# Changing an antibody Fv against a YCII-related protein

The target is a YCII-related domain-containing protein from Actinomycetes; the sequence shown may be just one domain of it. The site centers on an acid-rich helical stretch, flanked by arginines from nearby parts of the fold.

Target: MYVILIDYTSELEDIDSALDAHGIWLNENYAAGRFLASGRREPRTGGVILAANRPREEIEAAVAKDPFALRGLAKHAIVEFHPSRVADDSLAKLFGD

Starting Fv: VH: QVQLQQSGAELSKPGASVKMSCKASGYTSTNFTMHWIKQRPGQGLEWIGYIWVKDGFTEYNQNFKDKATLTADKSSSTAYMELSSLTSEDSAVYYCARLGTEKSYWGQGTTLTVSS VL: DIQLTQSPSSLAVSAGDNVTMSCKSSQSLLNIFDGGLLLAWYQQKPGQSPKLLIYWASTRQSGVPDRFTGSGSGTDFTLTISRVQVEDLAIYYCHQLYKPLTFGGGTKLEIK

Backbone model:
Amino acid sequence: MYVILIDYTSELEDIDSALDAHGIWLNENYAAGRFLASGRREPRTGGVILAANRPREEIEAAVAKDPFALRGLAKHAIVEFHPSRVADDSLAKLFGD
Amino acid sequence: QVQLQQSGAELSKPGASVKMSCKASGYTSTNFTMHWIKQRPGQGLEWIGYIWVKDGFTEYNQNFKDKATLTADKSSSTAYMELSSLTSEDSAVYYCARLGTEKSYWGQGTTLTVSS
Amino acid sequence: DIQLTQSPSSLAVSAGDNVTMSCKSSQSLLNIFDGGLLLAWYQQKPGQSPKLLIYWASTRQSGVPDRFTGSGSGTDFTLTISRVQVEDLAIYYCHQLYKPLTFGGGTKLEIK
């Protein structure tokens, strides 16, 4: 599964001008089961997305369609990891490892 | 510091067109947005639309789609708004602005008077 | 499109009074990416450009006195000004950032 790190490279005003389009993109990826959780960083320097155990190429293709990527407003890093320990059995089923 | 400098007051006749400008200074990237807002005397604020200065992509409030045309010159960091087929309803102060959730920057406004 | 309805349209109060004004949104302003309420309050003094007072419904902008309080949830938002001062004479607008961007009709605050 993946952690997607979003780092803003533009002013927040310009990020915010794309915020509604980014929200639509998030909803599409939640509906497709690619994304499990997401939120802003504190302080507001970017975001974090927890992505499901899908082929890496599928996650890379989804990230490339982020309006923040298409407008050149942010950089994305995709960190693949394999969960080996989880807090309870319900989380283990969600992560698929 | 980001500053927005708008062009001077305009006096126009009904049926004419007018083009006003908004120059962004203190901002080194061409990858930014500029919003335009109308305010008639004693009235509220209306969003006209916005432009991405880098590639000229625009979105408009439907009420202004046949009234306003937004353009930009990325080499000078300047946004433009043209208003066509002027009527007395177009007499207003027009602001350019950078609008975010946590910050905003507003130009000083351009007053347009359309006299019959 | 998201419509913002402000009430009252105007208020006339004495210095030292507390005032409350309302903004109602036709749709929820909860932002799914940031988890916050995407509503701002602006102050516009005579002859000036609008100034951002409050963002995320309740967070004061730097330099805004703590007598300005924003609150609300979902669709119903309130701006409260405690111990109104003469310099608070302005029109107050609520504002939202989903396209098309909209402003409320404004609440004019006058000091008797």

Heavy- and light-chain residues carry the prefixes H: and L:, and target residues have none. Numbering is sequential along each chain and follows no antibody scheme. All structures are computed, and every outcome comes from a predicted score for the interface, not a measurement.

In the starting model, H:R98 forms salt bridges with E13 and D14, H:T33 and H:H35 hydrogen-bond to S17, and H:W52 lies against D14, S17, R71 and L73. H:D55 pairs with R71, while H:E102 and L:D34 pair with R44. The light chain also meets D20 and L26. Each step changes the running best, initially this design, and is compared with it.

## Step 1: L:F33Y/L:D34M

L:F33Y/L:D34M leaves the score about level, so the starting design stays. In CDR-L1, L:F33 rests on H22, L26 and G47; tyrosine shifts to L26, N27 and Y30 and hydrogen-bonds to N27. Methionine gives up the salt bridge from L:D34 to R44, but packs against L19, R40 and R44 and makes a backbone hydrogen bond to R40. Gains and losses may cancel.

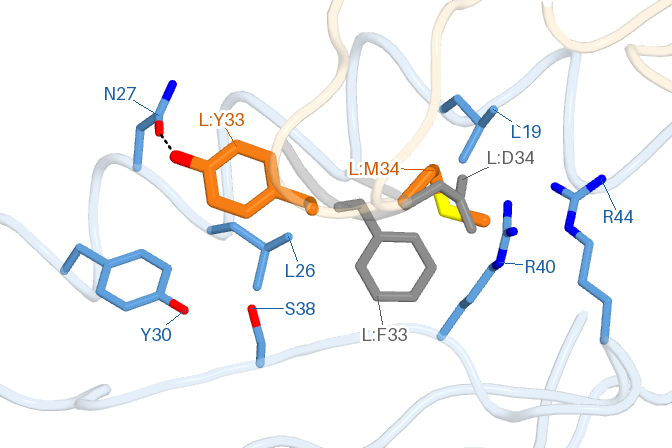
L:F33Y/L:D34M near L19, L26, N27, Y30, R40 and R44, with old side chains gray, new ones orange and target residues blue. Here and below, any dashes link polar atoms that lie close in one sampled model; some don't hold up in repeat predictions, and the text doesn't count them.

## Step 2: H:L99Y/L:D34S

H:L99Y/L:D34S is far inferior by the score and is dropped. No reliable pose emerges, so the new contacts are unknown. H:L99 in CDR-H3 only grazes E13, D16 and S17, and tyrosine may not fit there. Serine also removes the charge that L:D34 offers R44, although step 1 tolerates that loss.

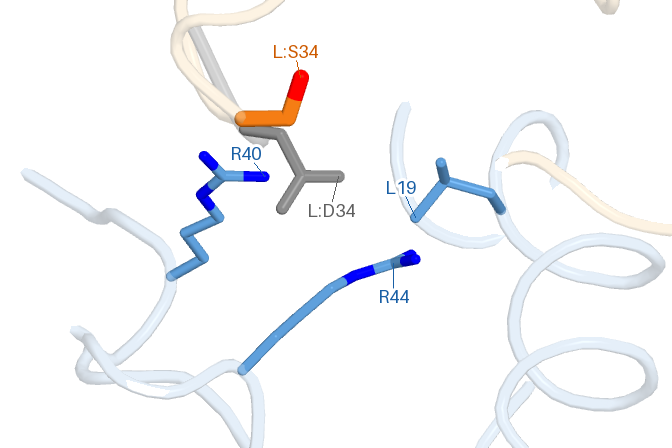
L:D34S with target residues L19, R40 and R44.

## Step 3: H:N31Y/H:G100Y

H:N31Y/H:G100Y is expected to reduce affinity sharply, and the starting design remains. The complex cannot be modelled with confidence. H:N31 in CDR-H1 hydrogen-bonds to the backbone of R71 and G72, a job suited to its small amide. H:G100 in CDR-H3 sits just off E13 and D16, where a ring could crowd the helix. Either change could be responsible.

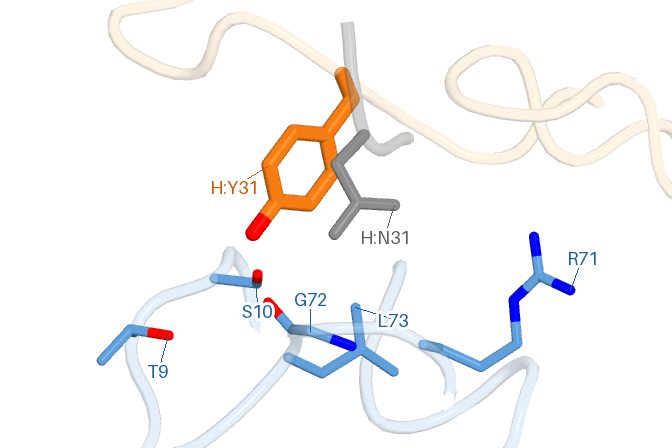
H:N31Y near S10, R71, G72 and L73, with the variant laid onto the earlier design's pose.

## Step 4: H:W52F/L:P100T

H:W52F/L:P100T is computed to be highly unfavorable and is set aside. Its pose is uncertain. Phenylalanine offers less surface than the CDR-H2 tryptophan that spans D14, S17, R71 and L73. L:P100 has no steady target contact, but replacing a proline could loosen CDR-L3.

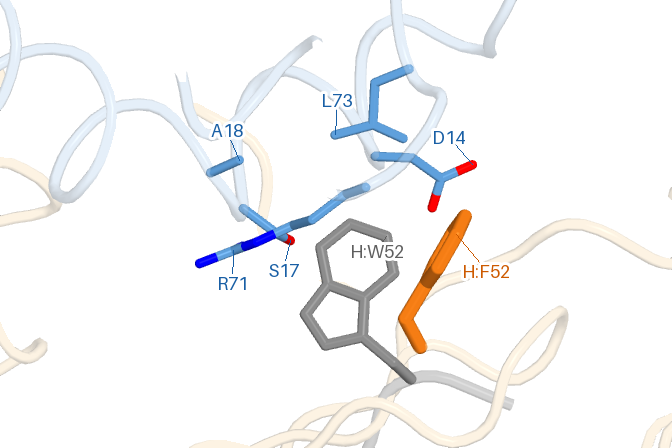
H:W52F with target residues D14, S17, A18, R71 and L73.

## Step 5: L:I32L/L:Y98H

L:I32L/L:Y98H is superior by the score and becomes the running best. In CDR-L3, L:Y98 simply packs against D20, whereas histidine hydrogen-bonds to it, a plausible match for a carboxylate. L:I32 brushes G23 and N27, and leucine makes no lasting contact. The pair comes out ahead even though L:F33 loses H22 and L:K99 loses its salt bridge to D20. The new hydrogen bond is the visible gain, but neither change is tested alone.

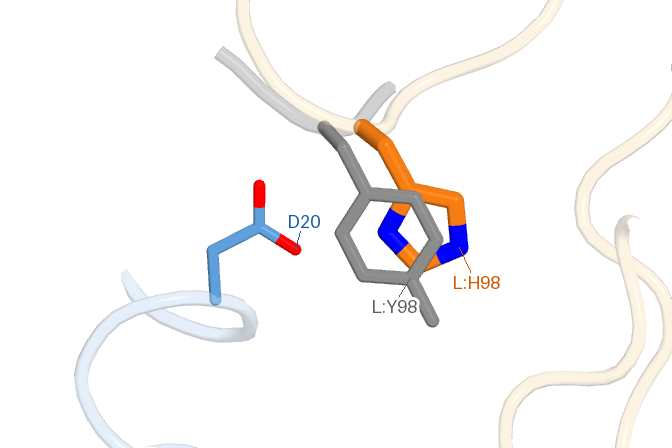
L:Y98H beside target residue D20.

## Step 6: H:F57V/H:G100R

H:F57V/H:G100R is expected to hurt badly and is not kept. H:F57 in CDR-H2 has only a glancing contact with R71. Arginine at H:100 might seem suited to nearby E13 and D16, yet no dependable pose results. Together with step 3, this suggests that the position needs glycine's small size or backbone freedom.

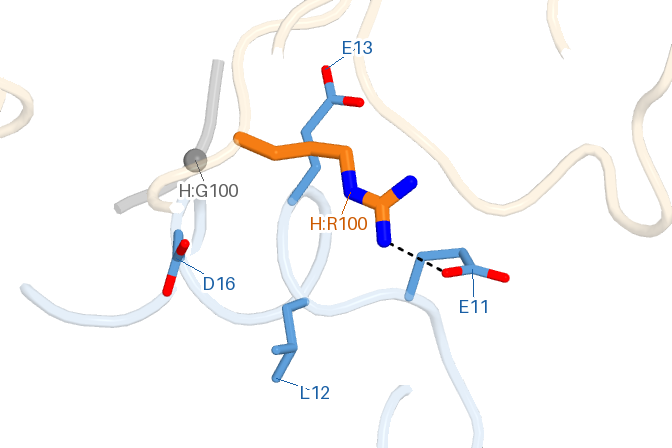
H:G100R with target residues E11, L12, E13 and D16.

## Step 7: H:F32L/H:K103R

H:F32L/H:K103R is expected to enhance affinity, and both changes carry forward. H:K103 in CDR-H3 only packs against E13, while arginine forms salt bridges with E11 and E13. Its broad guanidinium group can serve two carboxylates, which probably explains the gain. H:32 in CDR-H1 skims D14 both before and after, though an indirect contribution is possible. H:W52 also picks up contact with A18.

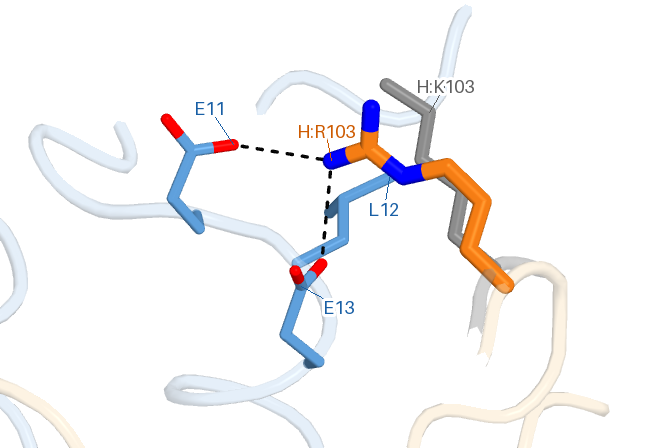
H:K103R with target residues E11, L12 and E13.

## Step 8: L:F33Y/L:K99P

L:F33Y/L:K99P is inferior by the score, so the step 7 design stands. Tyrosine turns light contacts with L26, S38 and G39 into packing on G23 and L26, and L:D34 gains packing on R40. However, L:K99 in CDR-L3 hydrogen-bonds to the backbone of S17 and, through its own backbone, to D20. Proline has no backbone NH and merely rests on D20. Since L:F33Y is tolerated in step 1, proline is the likelier cause.

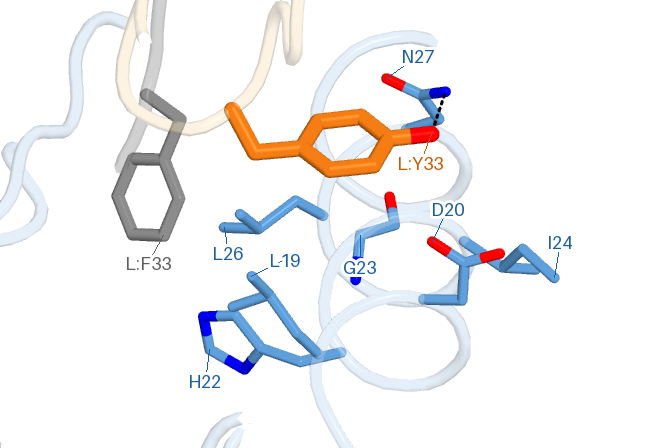
L:F33Y near target residues L19, H22, G23, L26 and N27.

## Step 9: H:W52F/H:R103K

By the score, H:W52F/H:R103K is greatly inferior, and it is discarded. Phenylalanine keeps R71 and L73 but loses D14 and A18, while lysine gives up both salt bridges and scarcely reaches E13. The surroundings shift too. H:N31 gains S10 and L73 and H:Y50 bonds to R71, but the links from H:N31 and H:D55 to R71 and from H:T33 to S17 disappear. Both changes plausibly contribute.

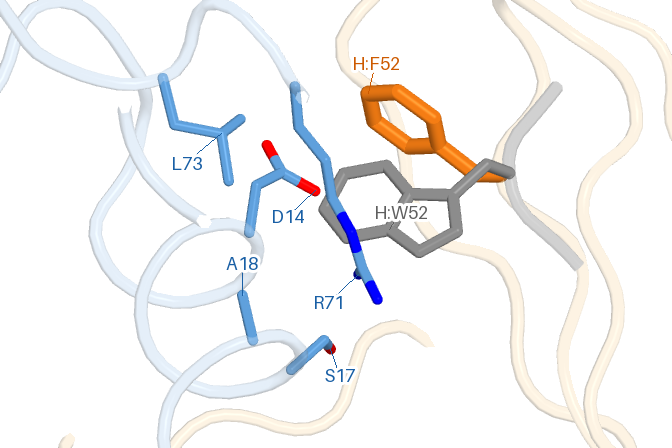
H:W52F shown against D14, S17, A18, R71 and L73.

## Step 10: H:R103E/L:D34N

H:R103E/L:D34N is computed to be strongly unfavorable, and the running best holds. Glutamate replaces the salt bridges to E11 and E13 with a negative charge close to E13, so repulsion is the natural inference. L:34 moves from packing on L19 to packing on R40, and H:W52 loses A18.

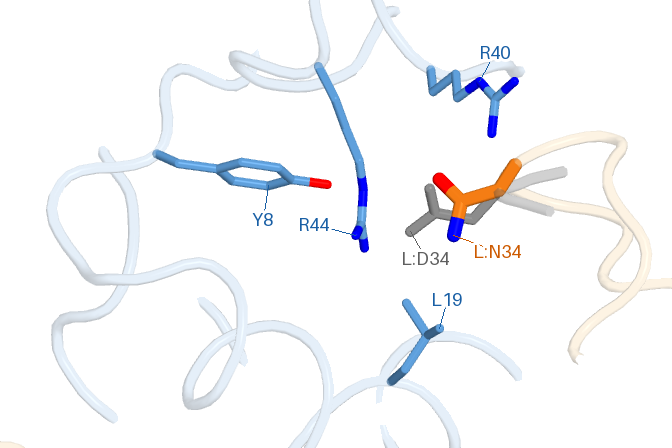
L:D34N with target residues Y8, L19, R40 and R44.

## Step 11: H:G100T/L:L97M

A large drop in affinity is expected from H:G100T/L:L97M, and neither change is kept. The model finds no trustworthy pose. L:L97 in CDR-L3 makes only marginal contact with D20. Threonine is much smaller than the tyrosine and arginine tried at H:100, yet the result is similar, which strengthens the inference that this spot beside E13 and D16 needs glycine.

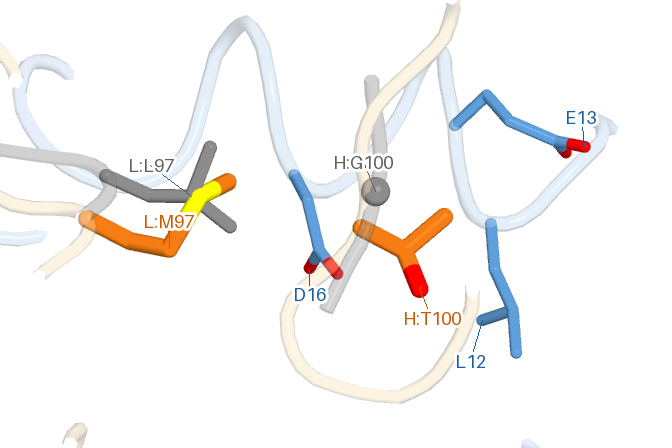
H:G100T/L:L97M with target residues L12, E13 and D16.

## Step 12: H:W52F/H:V53I

H:W52F/H:V53I is expected to hurt considerably and is rejected. Again the smaller ring holds R71 and L73 but lets go of D14 and A18, and H:N31 loses its bond to the R71 backbone. Its CDR-H2 neighbor H:53 has no steady target contact as either residue. New packing of L:F33 on L19 and L:D34 on R40 apparently cannot compensate.

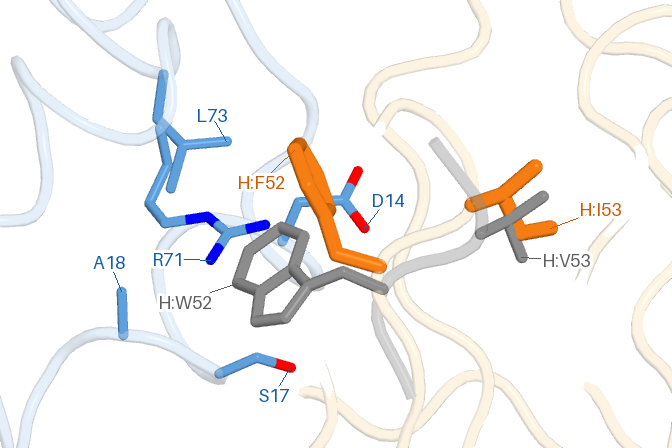
H:W52F/H:V53I with target residues D14, S17, A18, R71 and L73.

## Step 13: H:W52F/L:K99G

H:W52F/L:K99G scores as far inferior, leaving the running best unchanged. There is no credible pose to inspect. Besides shrinking the H:52 ring, the pair removes the L:99 side chain and may loosen the backbone that bonds to D20. The two effects cannot be separated.

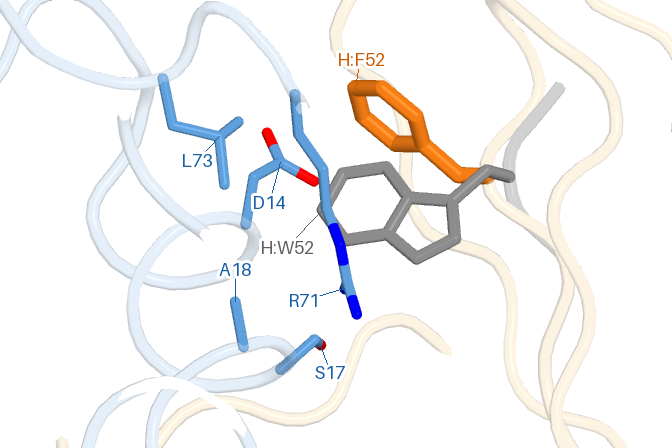
H:W52F in the setting of D14, S17, A18, R71 and L73.

## Step 14: H:L32R/H:W52F

H:L32R/H:W52F is computed to be very unfavorable and goes no further. Arginine at H:32 forms no salt bridge with D14, grazing it just as leucine does. Phenylalanine packs on S17, R71 and L73 but again lacks D14 and A18, and added packing of H:F57 on R71 and L:H98 on D20 does not rescue it. Five different partners with the same outcome point to the loss of tryptophan.

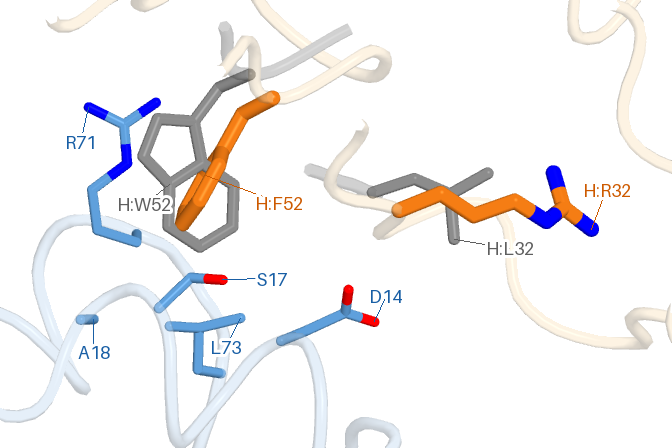
H:L32R/H:W52F with target residues D14, S17, A18, R71 and L73.

## Step 15: L:D34E/L:L97F

L:D34E/L:L97F is expected to help, and it becomes the running best. By now L:D34 only packs on L19, having lost its original salt bridge. Glutamate, one methylene longer, keeps L19, restores the bridge to R44 and adds a backbone hydrogen bond to R40. L:97 remains at the fringe of D20. Longer reach at L:34 is the likely reason, although the changes are not separated.

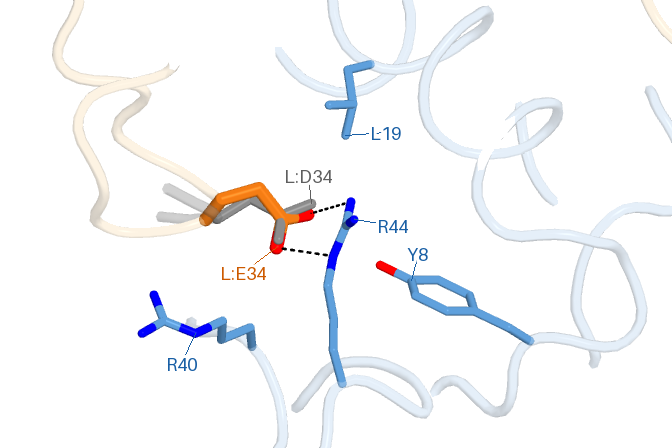
L:D34E with target residues Y8, L19, R40 and R44.

## Step 16: H:V53I/L:K99L

H:V53I/L:K99L is computed to be roughly neutral, so the step 15 design stays. H:53 still makes no steady contact. Leucine loses the bond from L:K99 to S17 but keeps the backbone bond to D20, which suggests the lysine's charge is dispensable. Tolerance of H:V53I here also implicates H:W52F in step 12.

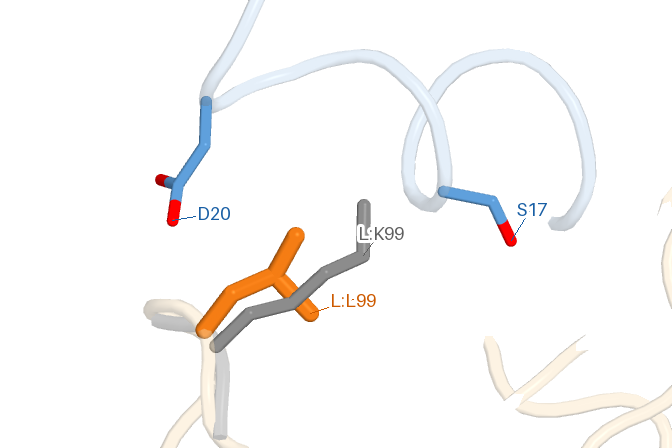
L:K99L beside target residues S17 and D20.

## Step 17: H:N31Y/L:K99N

H:N31Y/L:K99N is expected to reduce affinity and is not adopted. Tyrosine exchanges the hydrogen bonds to R71 and G72 for a faint contact with D14. Asparagine at L:99 keeps only the backbone bond to D20, as the tolerated leucine does, making H:N31Y the stronger suspect. H:Y50 and H:W52 gain contacts with S17, and H:R103 with E13, without making up the loss.

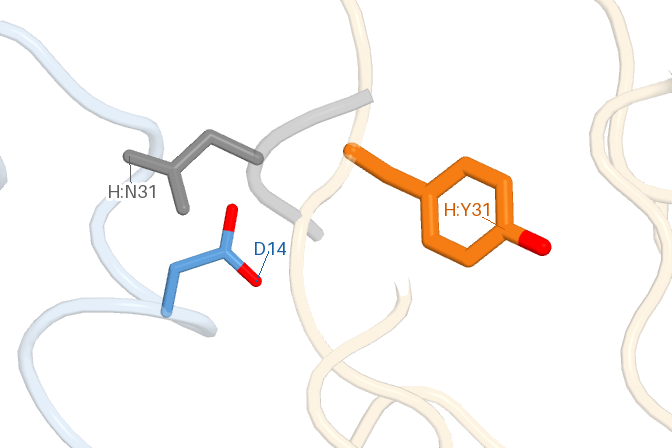
H:N31Y near target residue D14, with the old binder laid onto the new pose.

## Step 18: L:L30Y/L:K99L

With L:L30Y/L:K99L the score is essentially unchanged, and so is the running best. L:30 in CDR-L1 stays clear of steady target contact as leucine or tyrosine. L:L99 again retains the backbone bond to D20 while losing S17, and H:W52 gains packing on S17.

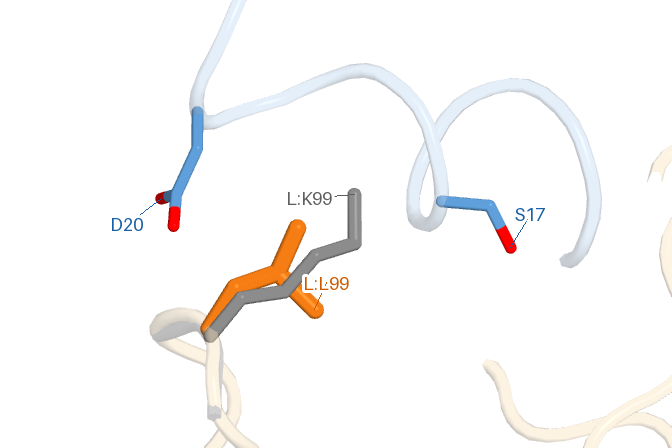
L:K99L with target residues S17 and D20.

## The resulting design

The overall best is the step 15 design, carrying H:F32L/H:K103R/L:I32L/L:D34E/L:L97F/L:Y98H. It is far superior to the start by the score, and its interface is predicted with confidence.

Final Fv: VH: QVQLQQSGAELSKPGASVKMSCKASGYTSTNLTMHWIKQRPGQGLEWIGYIWVKDGFTEYNQNFKDKATLTADKSSSTAYMELSSLTSEDSAVYYCARLGTERSYWGQGTTLTVSS VL: DIQLTQSPSSLAVSAGDNVTMSCKSSQSLLNLFEGGLLLAWYQQKPGQSPKLLIYWASTRQSGVPDRFTGSGSGTDFTLTISRVQVEDLAIYYCHQFHKPLTFGGGTKLEIK

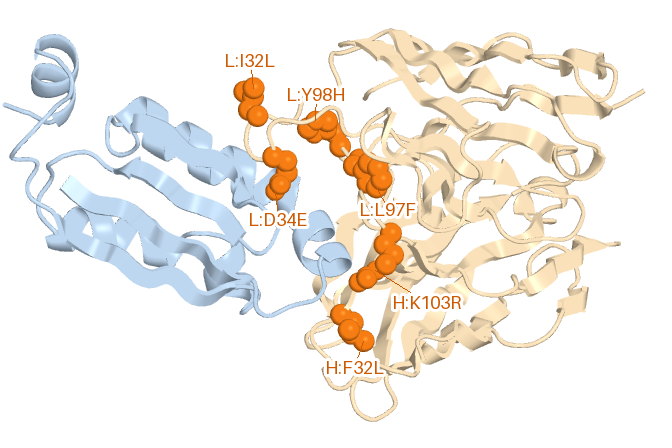
The whole final complex, with the target pale blue, the binder pale orange and side chains that differ from the start as orange spheres.

## What the target wants from a binder

The predictions favor matching each charged patch with a side chain that can reach it. H:R98 and H:R103 cover E11, E13 and D14, while H:D55 meets R71, and H:E102 and L:E34 meet R44. Polar groups complete the fit: H:N31 at the backbone of R71 and G72, H:T33 and H:H35 at S17, H:T101 at D16, and L:H98 at D20.

They also favor tryptophan at H:52, spanning D14, R71 and L73, and glycine at H:100. L:99 accepts lysine or leucine, both of which keep the backbone bond to D20. H:53 and L:30, with no steady target contact, tolerate the changes tried there when paired with L:K99L.

The models argue against a smaller ring at H:52, any of the side chains tried at H:100, an acid at H:103, tyrosine at H:31 and proline at L:99. Because every change comes in a pair, these preferences are inferences, firmest where the same result recurs with different partners.